Reshaping an antibody Fv against a transglycosylase SLT domain

Target, a transglycosylase SLT domain-containing protein (possibly one domain of it): MGITPAYGYNPNIESYKLYAHMKLLNDKQYRCLVTLWNLESKWNPKADNPKSSAYGIPQLLNMSETNPYKQIDLGIKYITYHKIYKGDMCKALERHKKVGHY

Starting binder, an antibody Fv made of a VH and a VL domain: VH: EVQLVESGGGLVQPGRSLKLSCLASGSTLSSYNMKWIRQAPGKGLEWVASINYEIGGKYYADTVKGRFTISRDNARNTLYLQMTSLRSEDTALYYCAAEFGSKSSPPKFFWGPGTVVTVSS VL: EIVLTQSPTTMAASPGEKVTLNCLASSSIRQITWYQQKSGASPKLWIYGTSNLASGVPNRFSGSGSGTSYSLAISSMEAEDVATYYCLHLSIDPPYTFGAGTKLELK

Co-folded model of the target and the binder:
């Protein structure tokens, strides 16, 4: 199942999720990431945490990127290079379920 | 708390090479975003290179890209900056810096005292 | 890339005076970080997240701003505040940009 690349106007949440699916190419990892970022930001690229530097779809600290697809790239990189998660989106979700952040 | 001590600076001629070291103690450097930052005499701070544990990868300022290489040796708890094709404009005090932050605590920044690099004919 | 322009380049203030240092970003950013550097010393984190004082920073310091305009203020200048102050755009990804600094002196 592929991602439709039609971004003819301001994309919606389904377009962001399809982009992430294409980057992961794994249904289980995709479902975990969708759940995780729904908890973090509801997939809103303008989600702004008033108490920290967390911002955007992945709610990464010091996120300065405003482009939603670049935010997704950075969020996937963060989980990929994380010493504990090592690219496993479901481990990041489990952390969030336990302590409220990943 | 991490303590950082730079070494390897000195006087070198243009076109030559120099390797800087930054020894970390008190904590493992692999847990930090590590940076080299330089300050030319009488001037401001300039970021040079970094290793980012959060998003991965090694990054360089445009002014040094292709000439400088950042690396680390986790067993020795040491960060390196290999500098080649040195120019007079590279003359500066070179700082090693470590950054750690979390959502539940203030960010932590640690700087070494720096090591002087002078590039002169 | 974000360019940070600090003004003034140099400022002198008498003890007790209010001081305001400015940092202007070339485009909108979400927050600013401030460092204090005393002559002959390494920089120290002073203000993070625009308005949060780092550990050990006196309450006479404050930070504010949004968008492209940010400032560091001292409600009552003291001799120990003599330093150069740098603003920094700190992001999860590079490049990391510093302003050129404002040198604060006693009048």
């Amino acid at each position: 199942m592929g991602i439709t690349p039609a971004y003819g106007y301001n994309p919606n949440i389904e377009s962001y999720k399809l982009y992430a699916h294409m980057k992961l190419l794994n249904d289980k990892q995709y479902r975990c990431l969708v759940t995780l970022w729904n908890l973090e930001s509801k997939w809103n690229p303008k989600a702004d945490n008033p108490k920290s530097s967390a911002y955007g779809i992945p709610q990464l600290l010091n996120m300065s990127e405003t482009n939603p697809y670049k935010q997704i790239d950075l969020g996937i990189k963060y989980i990929t290079y994380h010493k504990i998660y090592k690219g496993d989106m479901c481990k990041a979700l489990e952390r969030h379920k336990k302590v409220g952040h990943y | 708390e991490v303590q950082l001590v730079e070494s390897g600076g000195g006087l070198v001629q243009p076109g030559r090479s120099l390797k800087l070291s930054c020894l970390a103690s008190g904590s493992t450097l692999s847990s930090y975003n590590m940076k080299w930052i330089r300050q030319a005499p009488g001037k401001g701070l300039e970021w040079v290179a970094s290793i980012n544990y959060e998003i991965g990868g090694k990054y360089y300022a445009d002014t040094v890209k292709g000439r400088f290489t950042i690396s680390r040796d986790n067993a020795r708890n040491t960060l390196y900056l290999q500098m080649t094709s040195l120019r007079s404009e590279d003359t500066a005090l070179y700082y090693c810096a470590a950054e750690f932050g979390s959502k539940s605590s203030p960010p932590k920044f640690f700087w070494g005292p720096g090591t002087v690099v002078t590039v002169s004919s | 890339e974000i360019v940070l322009t600090q003004s003034p380049t140099t400022m002198a203030a008498s003890p007790g005076e209010k001081v305001t240092l400015n940092c202007l970003a070339s485009s909108s950013i979400r927050q600013i970080t401030w460092y204090q550097q005393k002559s002959g010393a390494s920089p120290k984190l002073w203000i993070y997240g625009t308005s949060n004082l780092a550990s050990g920073v006196p309450n006479r310091f404050s930070g504010s701003g949004s968008g492209t305009s940010y400032s560091l203020a001292i409600s009552s200048m003291e001799a120990e505040d003599v330093a150069t102050y740098y603003c920094l755009h700190l992001s999860i990804d590079p490049p990391y940009t510093f302003g050129a600094g404002t040198k604060l002196e006693l009048k």

Domains of this family typically cleave the glycan strands of bacterial cell walls. The binder's residues are numbered straight along each chain as shown, not by an antibody numbering scheme. Structures and outcomes alike are computed: a model predicts each interface and judges how well it should bind, and nothing here has been measured.

The site on the target combines a helix, which presents L74, K77, Y78 and Y81, with a long loop running from D48 to T66 and a short stretch just after the helix, H82 and K83. It is therefore part greasy, part aromatic and part charged. In the starting model, VH E54 and I55, both in CDR-H2, lie against the helix, E54 on Y78 and I55 on L74 and K77. VH K103, in CDR-H3, hydrogen-bonds to the backbone of Q59 and rests on L61. On the light chain, VL R30 (CDR-L1) forms a salt bridge with D48 and lies against Y55. In CDR-L3, VL I92 covers L60 and N62 and pairs with N62 backbone to backbone, while VL D93 touches L74.

1. The first mutant carries VH K103M, in the middle of CDR-H3. It is expected to reduce affinity greatly, so the starting design remains the reference. K103 had used its side chain to hydrogen-bond to the backbone of Q59 while lying on L61. For M103 the model finds no reliable placement, so its new contacts cannot be read. A likely reason is that methionine, though similar in length, has no charge and cannot replace that hydrogen bond.

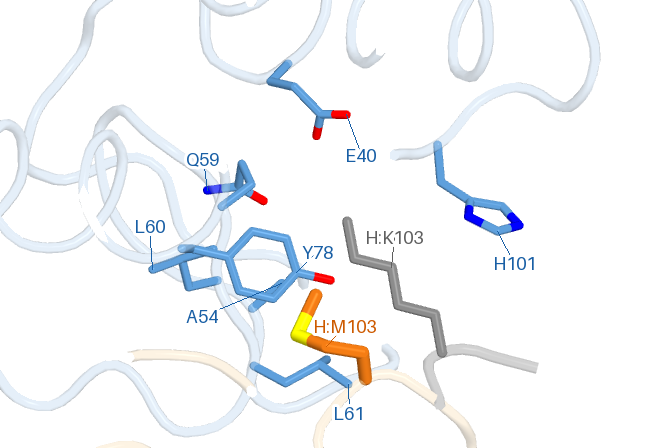
VH K103M beside target residues E40, Q59, L61 and H101, with the old side chain gray, the new one orange and the target's residues blue; the mutant is laid onto the earlier design's pose. The close-ups each come from a single predicted structure, whose polar contacts are dashed; some don't hold up in repeat predictions, and the text doesn't count them.

2. The next mutant carries VL Q31S, in CDR-L1. It is expected to reduce affinity, and the starting design stays in place. Q31 sits at the edge of the interface, making only slight contact with S53 and N62, and S31 has no dependable modelled position. Serine is shorter and would reach less far, but so small a contact does not really explain the loss.

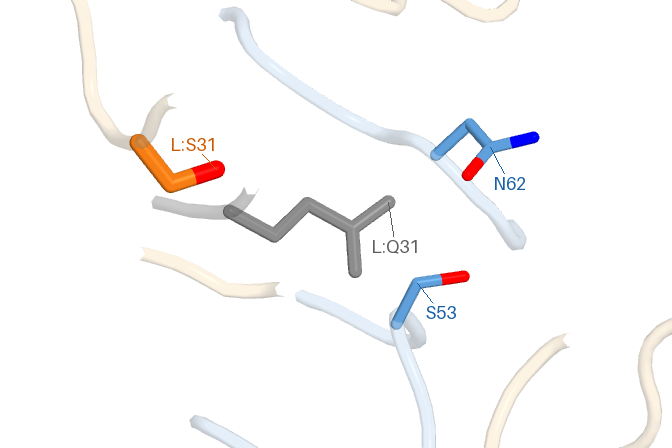
VL Q31S near target residues S53 and N62.

3. Two substitutions come together here: VH S102G in CDR-H3 and VL I92V in CDR-L3. The pair is expected to reduce affinity greatly, and neither is kept. S102 had only grazed L61, whereas I92 covered L60 and N62 and paired with N62 through the backbone. Neither new residue is placed with confidence. Valine is smaller than isoleucine and may cover the loop less well, but the two changes cannot be separated.

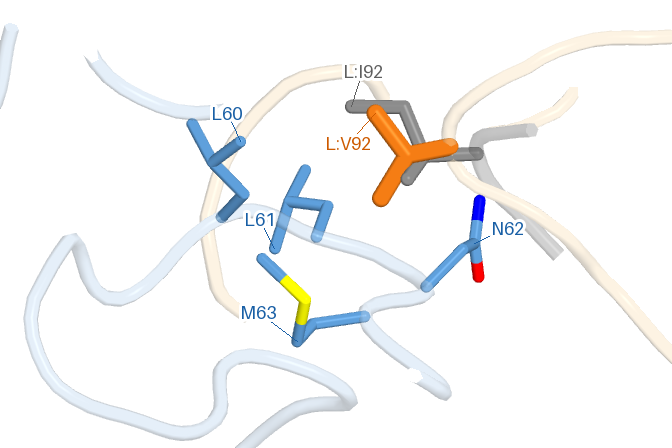
VL I92V and the loop residues around it on the target, L60, L61, N62 and M63.

4. This mutant combines VH E54D in CDR-H2 with VL S91K in CDR-L3. Affinity is expected to improve, and both substitutions are carried forward in a new best design. D54 keeps the negative charge of E54 on a shorter side chain and still lies against Y78. K91 now rests on S64, where S91 had made only faint contact with N62 and S64. Elsewhere, VH S31 gains a hydrogen bond to K83. The added contacts may account for the gain, but nothing here shows which substitution matters more.

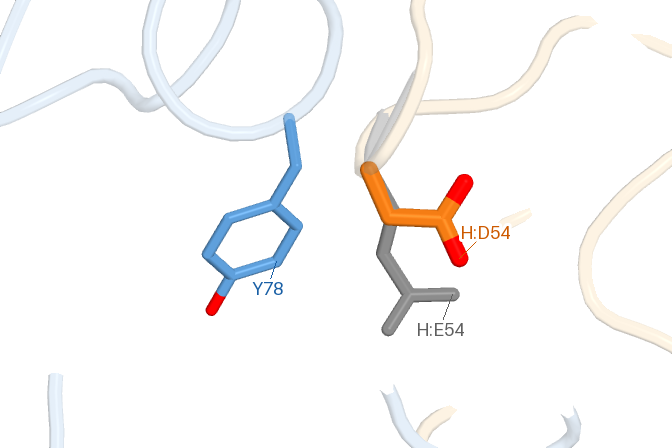
VH E54D against target residue Y78.

5. Both substitutions in this mutant fall in CDR-L3: VL L90S and VL K91S. Together they are expected to reduce affinity greatly, so L90 and K91 are retained. L90 had rested on N62 and K91 on S64; neither serine has a trustworthy position in the model. Serine is small and polar, so losing leucine's greasy bulk is a plausible cause, though the pair leaves each share unknown.

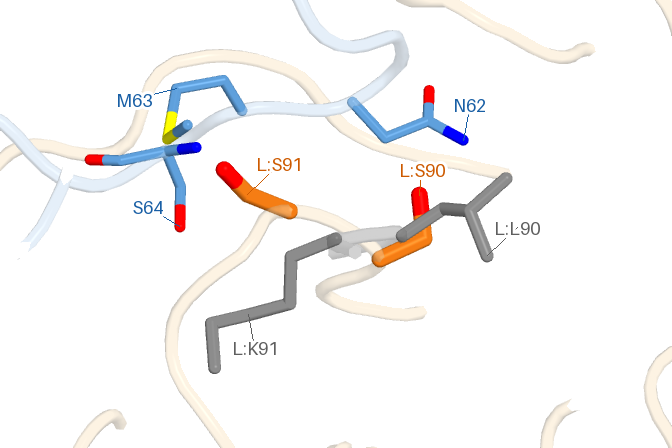
VL L90S and K91S near target residues N62, M63 and S64, laid onto the earlier design's pose.

6. VH D54I in CDR-H2 is joined by VL D93N in CDR-L3. The mutant is expected to reduce affinity, and the best design so far is unchanged. I54 still lies against Y78, as D54 did. N93, however, gives up the contact D93 made with L74 and only brushes S64. That lost contact may contribute, but the part played by D54I is not isolated.

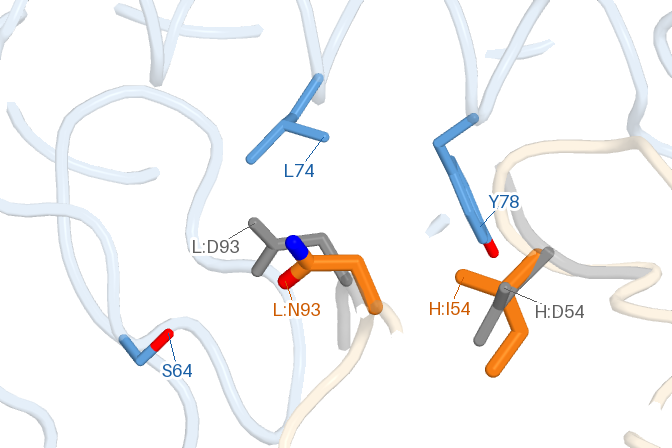
VH D54I and VL D93N with target residues S64, L74 and Y78.

7. Here VH G56Y, in CDR-H2, is paired with VL R30E, in CDR-L1. A large drop in affinity is expected, and both original residues stay. G56 had made marginal contact with Y81; R30 had held a salt bridge with D48 and lain against Y55. The model places neither replacement reliably. Glutamate would set a negative charge towards the negative D48, which probably hurts, although the bulky tyrosine could also be at fault.

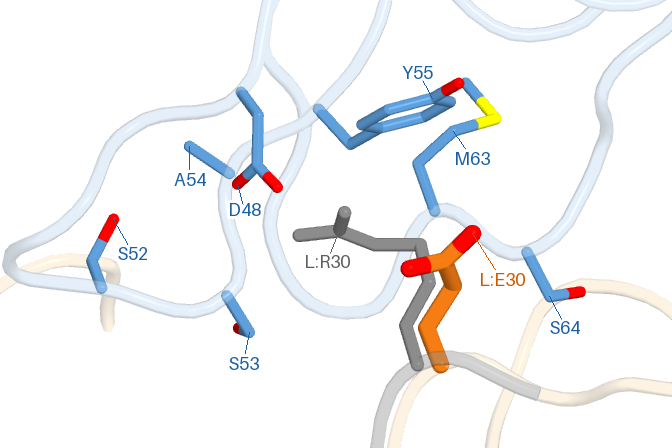
VL R30E facing target residues D48 and Y55, laid onto the earlier design's pose.

8. A single substitution, VL R30K, returns to the same CDR-L1 position. It too is expected to reduce affinity greatly, and R30 stays. Lysine keeps the positive charge that arginine offers D48, yet its pose is uncertain and the contact with Y55 cannot be confirmed. Charge alone therefore seems insufficient; arginine's larger charged group, able to form more hydrogen bonds, may be what the site favors.

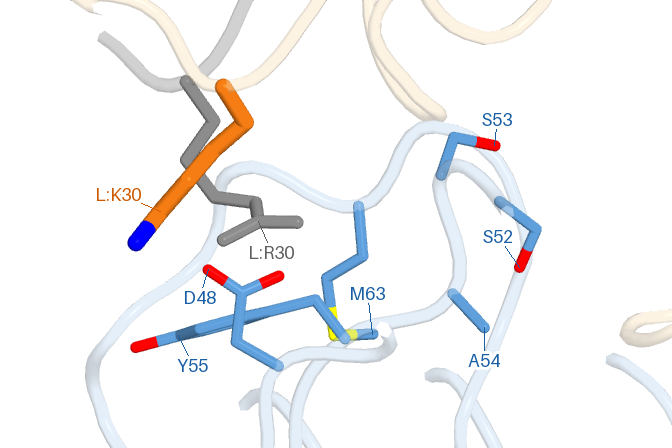
VL R30K near target residues D48 and Y55.

9. VL D93F, in CDR-L3, is made alone. It is expected to enhance affinity greatly, and F93 joins the best design. D93 had touched only L74; F93 covers L74, K77, Y78 and Y81. The simplest inference is that a large aromatic side chain suits this greasy, tyrosine-rich face of the helix. The whole pose also shifts, so the gain may not all come from F93 itself. VH D54 now hydrogen-bonds to Y78 and pairs with K83 through the backbone, and the backbone of VH Y53 also bonds to K83. In exchange, VH S31 loses its bond to K83, I55 its contact with L74 and K103 its contact with L61.

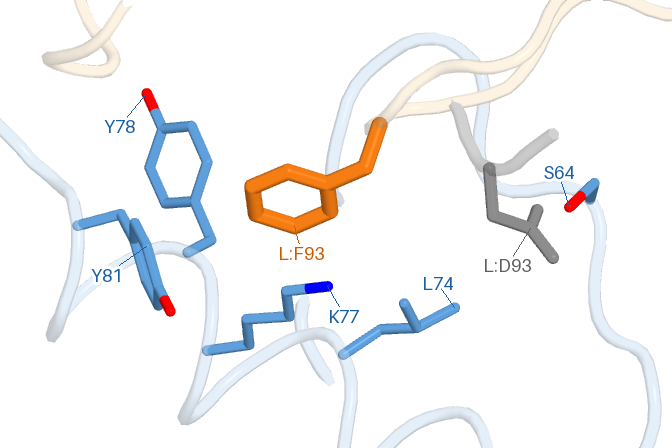
VL D93F over the target helix, with L74, K77, Y78 and Y81.

10. VH D54I is made again in the new pose, now with VH P106G in CDR-H3. The mutant is expected to reduce affinity greatly, and neither substitution is adopted. I54 still touches Y78, adds H82 and keeps the backbone pairing with K83, but it cannot make the side-chain hydrogen bond that D54 made to Y78. That may be the costly loss. G106 gains a backbone pairing with K51 where P106 had barely met it, and VL H89 gains contact with S64, while VH G56 loses its backbone pairing with Y81. With two changes, the blame remains shared.

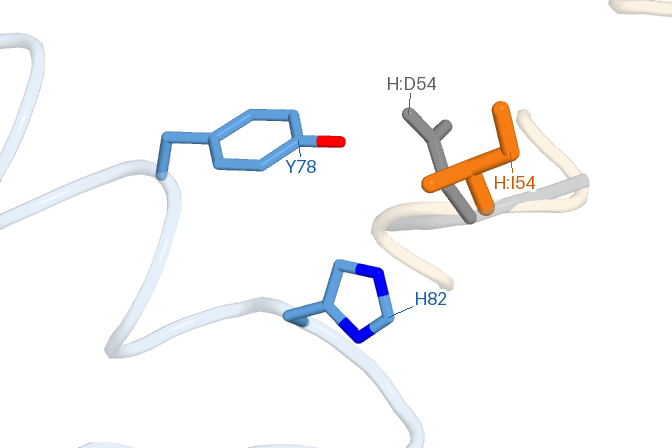
VH D54I beside target residues Y78 and H82.

11. VH K103H in CDR-H3 and VL I92L in CDR-L3 are tried together. Affinity is expected to stay about the same, so the best design so far keeps K103 and I92. In the shifted pose, K103 forms a salt bridge with E40, hydrogen-bonds to the backbone of Q59 and lies against A54 and Q59. H103 loses these but touches L61 and H101, and its backbone still bonds to N49 and S52. L92 keeps L60 and the backbone pairing with N62, exchanging M63 and L74 for Y78. The new contacts may offset the lost ones.

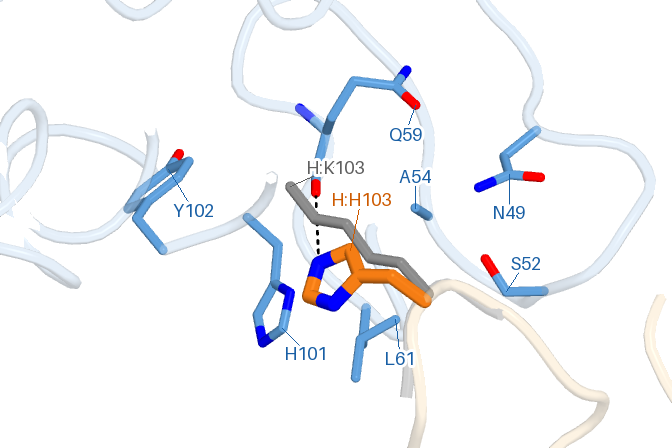
VH K103H among target residues N49, A54, Q59, L61 and H101.

12. The next pair is VH Y53R in CDR-H2 and VH G101L in CDR-H3. It is expected to enhance affinity, and both substitutions enter the best design. R53 keeps the hydrogen bond to K83, which comes from its backbone, and its side chain shows no contact of its own. L101 covers L61 and N62, where G101 had barely met L61; a greasy side chain in place of none plausibly helps. Around it, K103 regains L61, VH P107 meets S53 and VL R30 recovers its salt bridge with D48, while a few other contacts of K103 and R30 are lost. The contacts point towards L101, but the pair does not prove it.

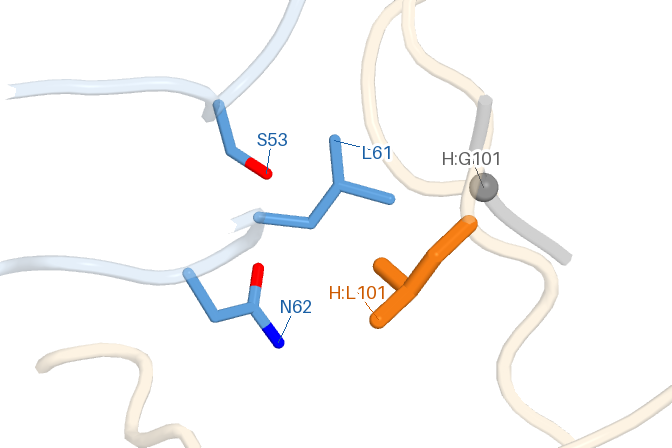
VH G101L against target residues L61 and N62, with S53 nearby.

13. VH D54E, in CDR-H2, is combined with VL L90E, in CDR-L3. The mutant is expected to reduce affinity, so D54 and L90 remain. The longer E54 leaves Y78 and instead touches and hydrogen-bonds to H82, still pairing with K83 through its backbone. E90 stays on N62 but loses its backbone bond to S64. R30 also gives up its salt bridge with D48 for contacts with M63 and T66. The lost contacts may outweigh the new ones, but they cannot be assigned to one substitution.

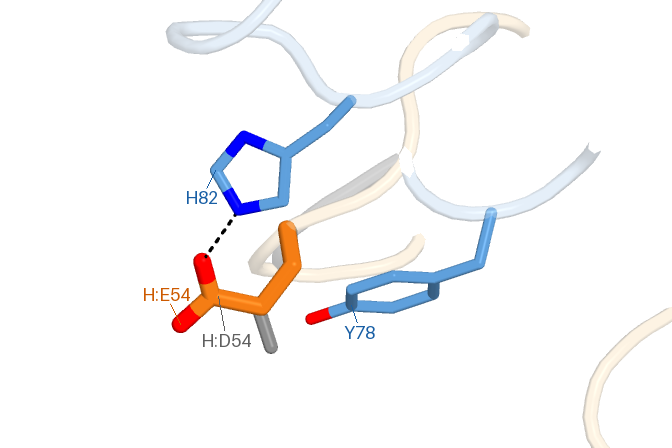
VH D54E between target residues Y78 and H82.

14. Two CDR-H3 substitutions, VH L101R and VH K103S, make up this mutant. It is expected to reduce affinity greatly, and L101 and K103 are kept. R101 still covers L61 and N62. S103 keeps only backbone bonds, to N49 and S52, losing the salt bridge with E40, the bond to the backbone of Q59 and the contacts with A54, L61 and H101. Serine is short and uncharged, so it probably cannot do lysine's work, although L101R may add to the loss.

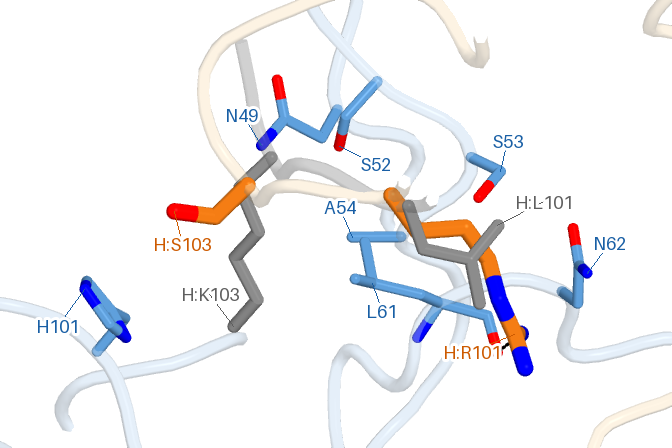
VH L101R and K103S with target residues N49, A54, L61, N62 and H101.

15. The last mutant carries VL K91S alone, in CDR-L3. Affinity is expected to be essentially unchanged, and K91 stays. In the current pose both K91 and S91 make only slight contact with N62, which fits the flat result, though VL I29 gains contact with S64. The lysine seems to matter little here; whether it helped in the earlier pose remains open.

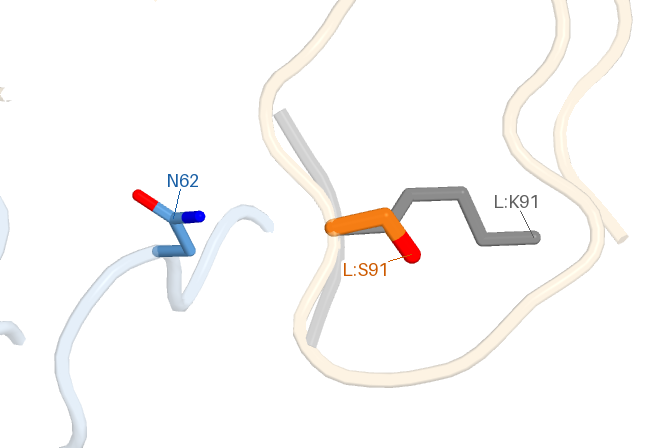
VL K91S near target residue N62.

The best design overall is the mutant from trial 12. It carries VH Y53R, E54D and G101L with VL S91K and D93F, and is expected to bind far more strongly than the starting design.

Final design: VH: EVQLVESGGGLVQPGRSLKLSCLASGSTLSSYNMKWIRQAPGKGLEWVASINRDIGGKYYADTVKGRFTISRDNARNTLYLQMTSLRSEDTALYYCAAEFLSKSSPPKFFWGPGTVVTVSS VL: EIVLTQSPTTMAASPGEKVTLNCLASSSIRQITWYQQKSGASPKLWIYGTSNLASGVPNRFSGSGSGTSYSLAISSMEAEDVATYYCLHLKIFPPYTFGAGTKLELK

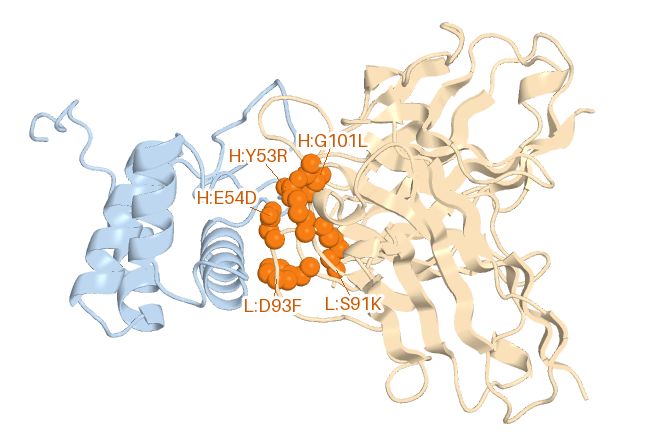
The whole final complex, with the target pale blue, the binder pale orange and the side chains that differ from the start shown as orange spheres.

What does this target want from a binder? On the helix, the predictions most clearly favor a large aromatic side chain at VL 93, where phenylalanine covers L74, K77 and Y78. Beside it, VH 54 does best as aspartate, touching Y78 while its backbone pairs with K83. Isoleucine and the longer glutamate both came out weaker there, though always alongside another substitution.

Along the loop, VL 30 should be arginine, facing D48 and Y55. Lysine alone is predicted to be much worse, and glutamate, tested with a partner, fared no better. VH 103 favors a side chain that is long and polar, ideally lysine, which reaches E40 and the backbone of Q59. Methionine is predicted to fail there, serine did poorly in a pair, and histidine was tolerated in another.

Greasy side chains suit the stretch from L60 to M63: leucine at VH 101 and VL 90, and isoleucine or perhaps leucine at VL 92. Support for these is softer, because every test came in a pair. VL 91 appears free to vary in the final pose, while VL Q31 is best left alone, for reasons the contacts do not reveal. Above all, the predictions advise against trimming side chains that hold the loop, or placing a negative charge opposite D48.